The target was a YhgA-like domain-containing protein (a putative transposase) from Lachnospiraceae.

Target sequence: MVRLKGKNSDQLFKRLKENAEQGLKPTKADLVSLLLTPLMSGRLRIEERIIKSLNILQNSRELITEVELEKMQAVLYTLADKFLNETELSRVKEMIAMTKLGEMLVEDGIKRGIERGLEEGMEKGIVETCRV

Starting minibinder sequence: ESLKERIDEVVALFAKAAKVYNKEEFVEYIQKAMDKLEELKEVLEEEEEEEEEEEVDEKLYKLLLDILFEIAAAAFEKKQ

Computed backbone of the complex, before any changes:
Amino acid sequence: MVRLKGKNSDQLFKRLKENAEQGLKPTKADLVSLLLTPLMSGRLRIEERIIKSLNILQNSRELITEVELEKMQAVLYTLADKFLNETELSRVKEMIAMTKLGEMLVEDGIKRGIERGLEEGMEKGIVETCRV
Amino acid sequence: ESLKERIDEVVALFAKAAKVYNKEEFVEYIQKAMDKLEELKEVLEEEEEEEEEEEVDEKLYKLLLDILFEIAAAAFEKKQ
Repeated sequence: MVRLKGKNSDQLFKRLKENAEQGLKPTKADLVSLLLTPLMSGRLRIEERIIKSLNILQNSRELITEVELEKMQAVLYTLADKFLNETELSRVKEMIAMTKLGEMLVEDGIKRGIERGLEEGMEKGIVETCRV
Repeated sequence: ESLKERIDEVVALFAKAAKVYNKEEFVEYIQKAMDKLEELKEVLEEEEEEEEEEEVDEKLYKLLLDILFEIAAAAFEKKQ
């Protein structure tokens, strides 16, 4: 589990790069940690962390479902939209749009996921995870 | 403390994070929620025994992603 205060995003990115050089794939926990890098400490600007995280997610598509990928992209996009200025946000949008399918899915997927997530995800997901 | 009370606490902290616009407050609530989620993981691992540890981790990973997505949804709605 990720602790934001005790985590440095530079260390996460370095570990993932070194693991990839040795043929090791990220874990799902690693991928979720990427989503939190904009909130961690580190030397990279927040927009750079988001872009790096998007690149790693794109290269890890075989490890997750398309729905999981869409949720992860939506989280990173929303953090970008919340905390980045217009110029920085445009770069994040361009990165997502460069994955032809991502452009269409980001706009529609974010809106649709937001509407359904508020009603279903919190209640259902927590109950199922914690013992049903 | 019951399992339901622990879950309610985690949800309440994430819900507070969704309502703040200030980055520092957002990070504080997310950190508190993550700490409580880690406590929940430890309780679940004690109840599920050792052979289900990987299944507990997988369930908590999916829960965390869903919660982060719901926080994103709430933040997006306020910006409109």

All structures and binding outcomes described here were computed, and none was measured.

The first mutant, Y61E+L63N+I67M, altered binder helix 3, where Y61 packed against target K28, V32 and M72, L63 against G125, I126 and T129, and I67 against I126. With these substitutions, the binder was predicted to bind more loosely than the starting design, which remained the reference. No reliable pose emerged, possibly because polar groups had replaced two packing side chains.

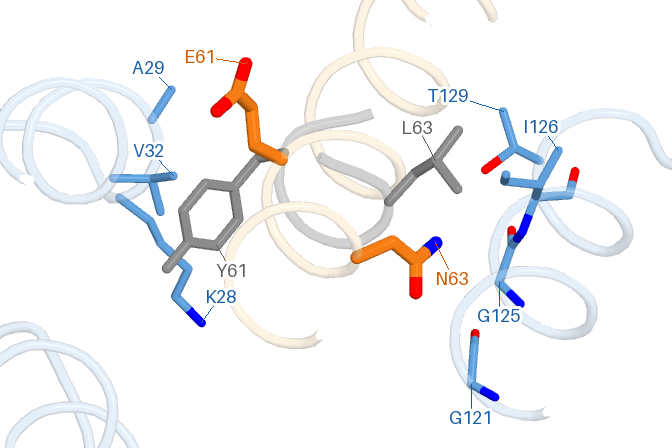
Y61E and L63N near target K28, V32, I126 and T129, with old side chains gray, new ones orange and target residues blue. Only one of the repeated predictions is pictured each time, with dashes for its possible hydrogen bonds; the text follows the consensus of the predictions, so the two can differ.

L60N+L64F+L65R+E77Y also changed helix 3. L60 grazed target M1 and T129, L64 met V32, L65 lay against E68, K71 and M72, and E77 had no stable contact. After these substitutions, predicted affinity was lower. The complex could not be modelled confidently; arginine may have been unsuitable beside target K71.

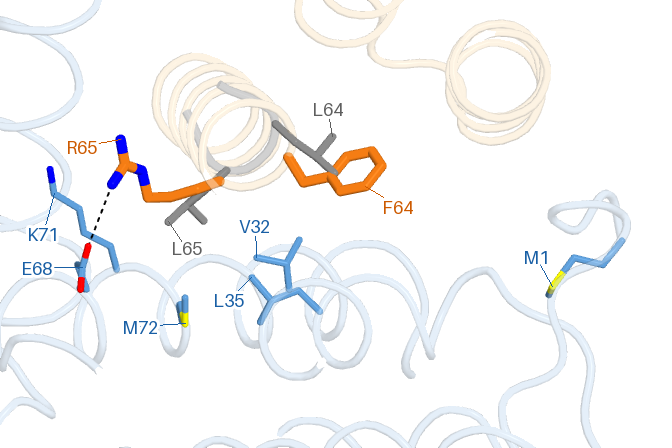
L65R and L64F near target V32, E68, K71 and M72.

In L65N+A74Y+F76Y+K79H, L65 was replaced along with three later helix 3 residues: A74 brushed target L118, F76 packed on I110, and K79 formed a salt bridge with D81. Predicted affinity stood below that of the reference. The pose was uncertain, but losing leucine packing or the lysine's charge could have contributed.

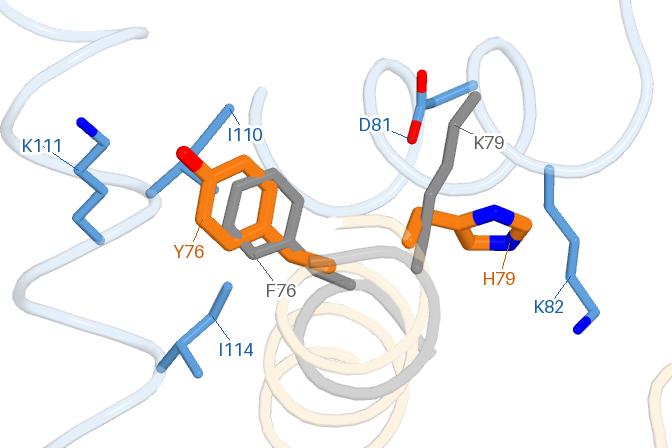
F76Y and K79H laid onto the earlier pose, near target D81 and I110.

F76P alone removed the ring resting on target I110. Modelled binding was roughly preserved, and the reference was kept. Proline made no lasting contact, suggesting that the ring was dispensable.

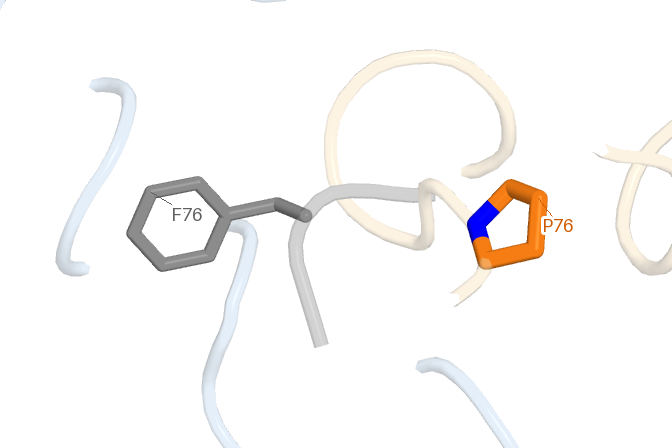
F76P, with the old binder laid onto the new pose and no target residue close enough to draw.

F69Y+A75V+F76Q altered helix 3, where F69 lay on target K71 and A74, A75 skimmed T78, and F76 met I110. The model expected binding to rise, and this mutant became the reference. Y69 retained the ring's contacts, V75 packed on target T78, and Q76 hydrogen-bonded to T78 while still touching I110. Better packing and polar pairing around that threonine plausibly helped, although no substitution was isolated.

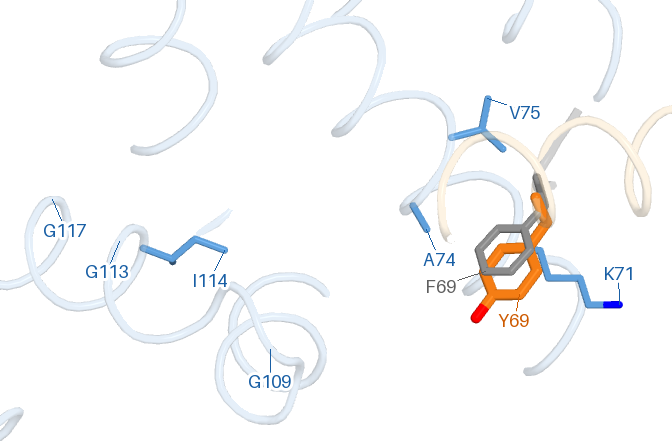
F69Y near target K71, A74 and G113.

K23E+F26V+D35T+L60M mainly changed helix 2. K23 touched target F83, F26 nestled among L39, L79, K82 and F83, D35 had no regular partner, and L60 in helix 3 met M1. The mutant was predicted to bind much more loosely. No dependable pose was found; valine was probably too small for the largely hydrophobic site that F26 had filled.

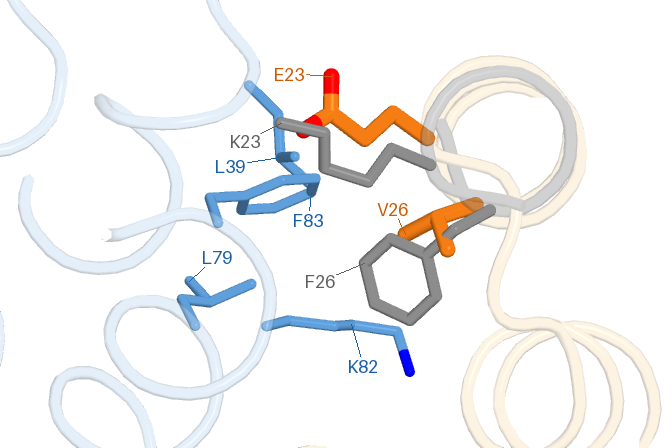
F26V and K23E near target L39, L79, K82 and F83.

K23D+K62S replaced the lysine against target F83 and a helix 3 lysine without stable contacts. Predicted affinity was higher, and the mutant became the reference. In a shifted pose, D23 formed a salt bridge with target K82 and still touched F83, while S62 hydrogen-bonded to K28. Exchanging positive charges for partners of the target's lysines likely helped. The earlier K23E had also supplied an acid, but F26V may have masked any benefit.

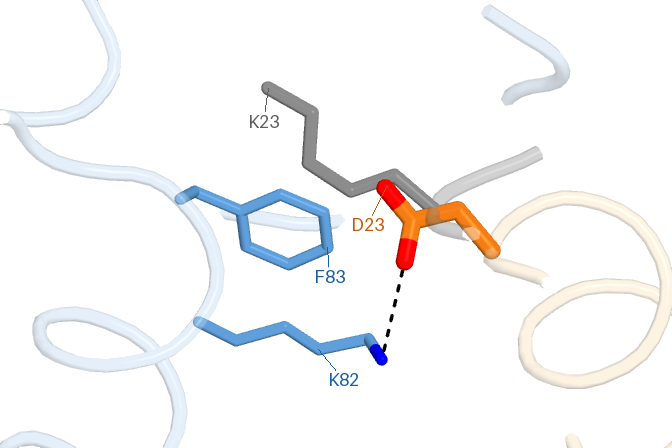
K23D beside target K82 and F83.

I30M+M34I+L68Q changed hydrophobic residues on helices 2 and 3. I30 contacted target L4 and L39, M34 contacted L36, and L68 sat against L35, L36 and V75. Predicted affinity fell far below that of the reference. The binder could not be placed reliably, perhaps because a polar amide was costly in so nonpolar a patch.

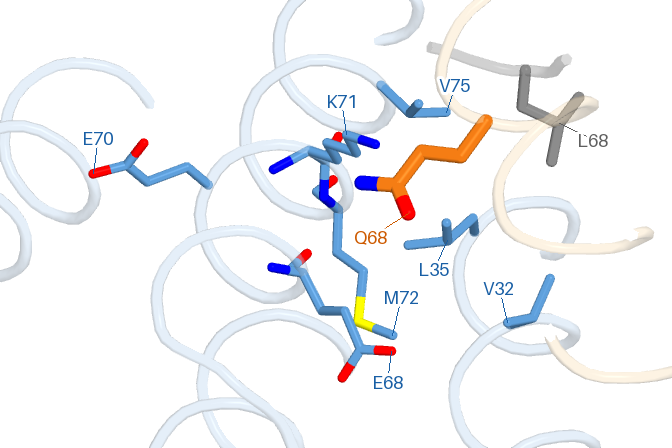
L68Q laid onto the earlier pose, near target V32, L35 and V75.

V56L lengthened a helix 3 residue with no persistent target contact. Modelled binding improved, and the substitution was carried forward. The pose shifted, but L56 only grazed target T129, so the contacts did not explain the gain.

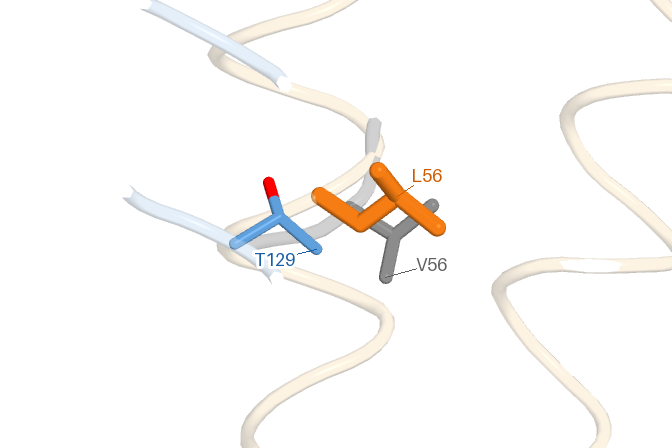
V56L near target T129, with the old binder laid onto the new pose.

In L63A+D66P+L68I, all on helix 3, L63 had brushed target M122, D66 had formed a salt bridge with K71, and L68 had packed on L35, L36 and V75. The model expected binding to fall sharply. No trustworthy pose remained. Proline removed the charge and probably distorted the helix, while isoleucine may have fitted the leucine's site poorly.

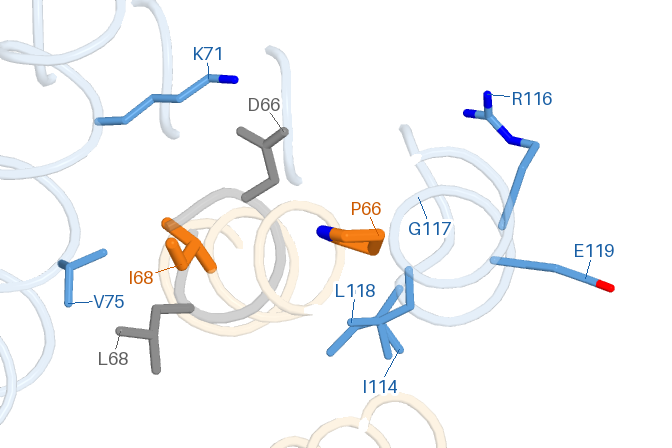
L68I and D66P laid onto the earlier pose, near target K71 and V75.

I7G+V27F+E77Q altered one residue per helix. I7 rested on target I126, V27 met V2 and R3, and E77 lacked a stable partner. This binder was predicted to bind far more loosely. G7 scarcely reached I126, and Q77 grazed I110 and I114. F27 packed on target V2, L39 and F83, while binder D23 lost F83 and F26 lost L79. The ring may have crowded its neighbours, and glycine may have weakened helix 1.

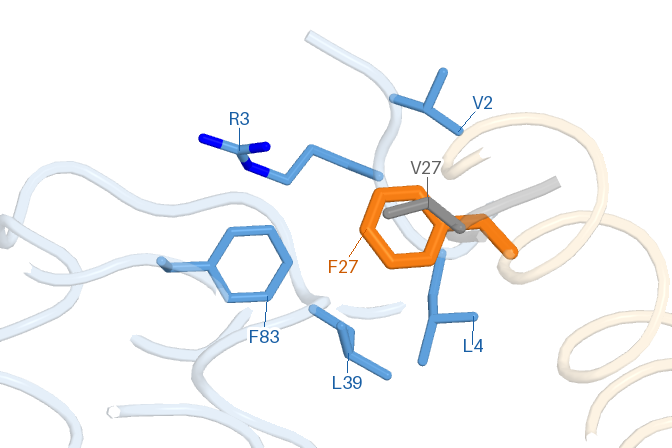
V27F near target V2, R3, L39 and F83.

S62D+L64S+I67Y changed helix 3, where S62 hydrogen-bonded to target K28, L64 packed on V32, and I67 had no lasting contact. Predicted affinity was much lower. The pose moved, D62 lay near target E68, S64 hardly touched V32, and Y67 found no partner. Repulsion between the two acids and the lost hydrogen bond were plausible causes.

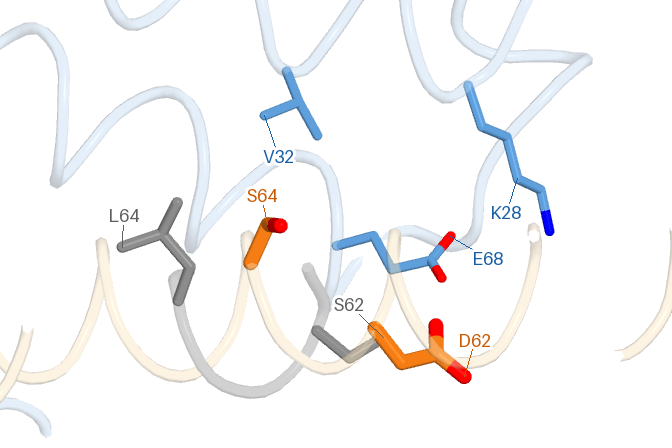
S62D and L64S near target K28, V32 and E68.

V11E+L63Y+E70D+V75A spanned helices 1 and 3. V11, L63 and E70 lightly touched target L118, M122 and I114, respectively, and V75 packed on T78. Predicted affinity stood below that of the reference. The three light contacts faded and A75 only skimmed T78, consistent with valine's extra bulk being useful there.

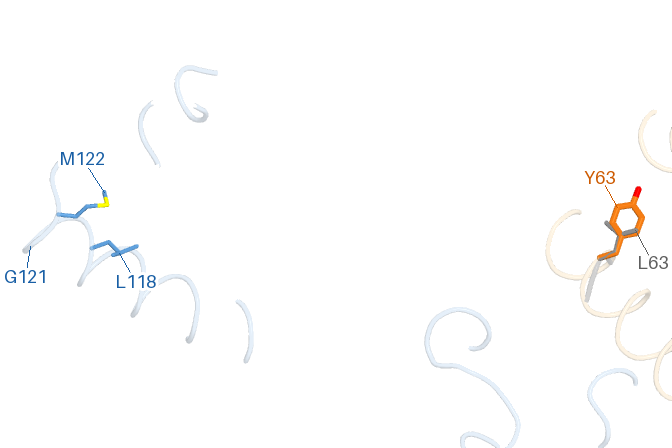
L63Y near target L118, G121 and M122.

A18G+E58T+I67L+E70N also involved helices 1 and 3. A18 and I67 had no stable contacts, E58 formed a salt bridge with target K28, and E70 brushed I114. Modelled binding improved, making this mutant the reference. G18, T58 and L67 made no steady contacts, N70 grazed target G117 and K124, and binder F26 gained packing on F83. The salt bridge appeared dispensable, but the contacts gave no clear reason for the gain.

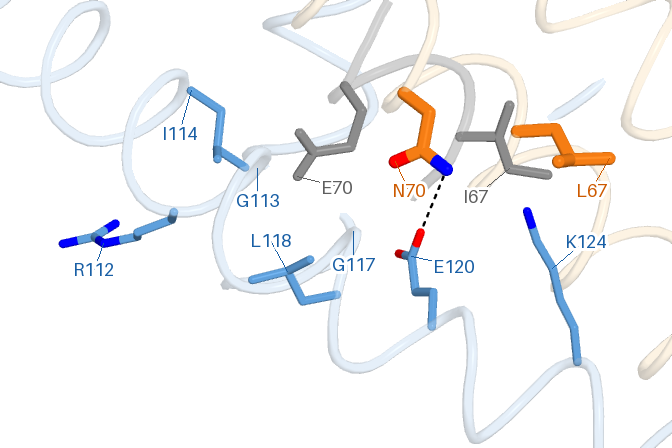
E70N and I67L near target I114, G117 and K124.

L3Y+E28S replaced a helix 1 leucine with no regular contact and a helix 2 glutamate that skimmed target V2. The model expected binding to fall, and the reference was kept. The pose shifted, but neither new residue engaged the target, leaving the decline unexplained.

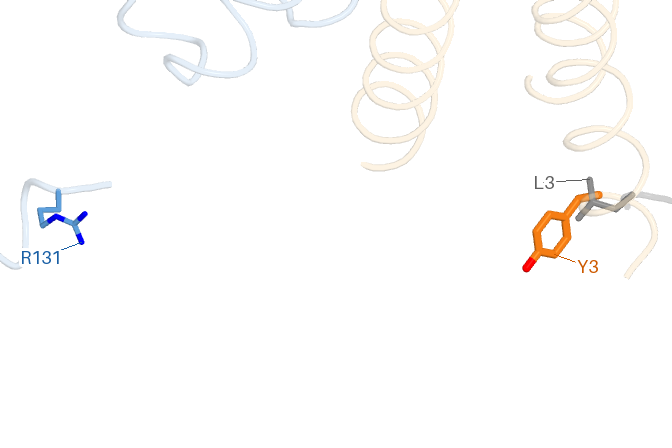
L3Y near target R131.

Y21T+L64A changed a loop tyrosine that grazed target K82 and the helix 3 leucine on V32. The binder was predicted to bind about as before, and the reference stayed. T21 and A64 touched those same residues only lightly, suggesting that neither position needed a large side chain.

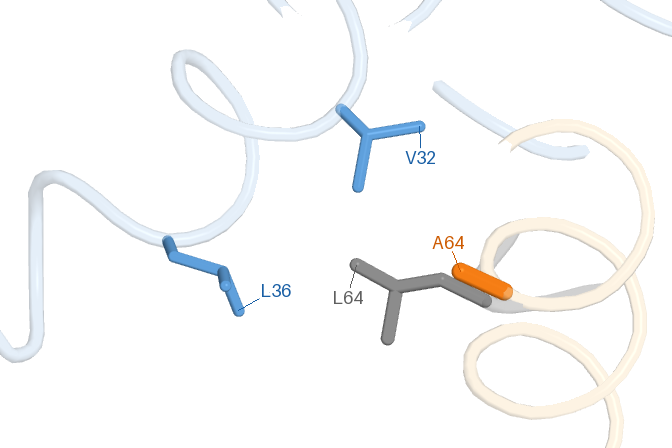
L64A near target V32 and L36.

The best design carried A18G+K23D+V56L+E58T+K62S+I67L+F69Y+E70N+A75V+F76Q. It was predicted to bind far better than the starting design, with a confidently modelled interface.

Final sequence: ESLKERIDEVVALFAKAGKVYNDEEFVEYIQKAMDKLEELKEVLEEEEEEEEEEELDTKLYSLLLDLLYNIAAAVQEKKQ

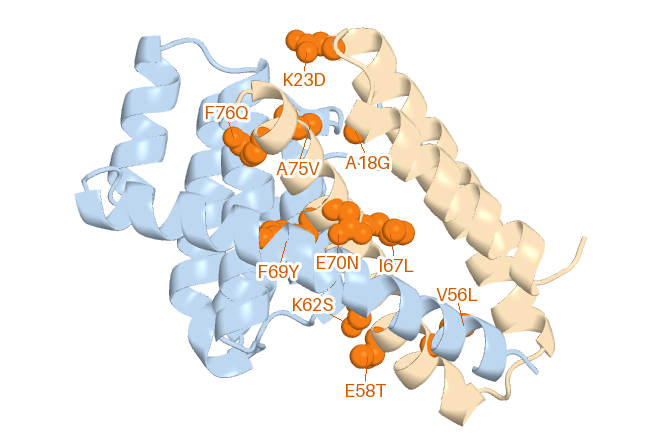
The final complex, with the target pale blue, the binder pale orange and substituted side chains as orange spheres.

Overall, the predictions favored a hydrophobic centre on binder helices 2 and 3: aromatic F26 against target L39, L79 and F83, aliphatic I30 on L39, M34 on L36, L65 on M72, and L68 on L35, L36 and V75. Binder Y61 on target A29 and V32, Y69 on K71 and A74, and V75 on T78 extended this packing. Around it, they favored complementary polar groups: binder acids D23 and D66 for target K82 and K71, small neutral S62 for K28, Q76 for T78, and basic K79 for D81. Binder positions 21 and 64 tolerated smaller residues.

The predictions disfavored mutants that shrank F26, enlarged V27, replaced L65 or L68, put an acid at 62 near target E68, or placed proline at 66 in the middle of helix 3. Each of these changes came with others, so their individual effects remain inferences.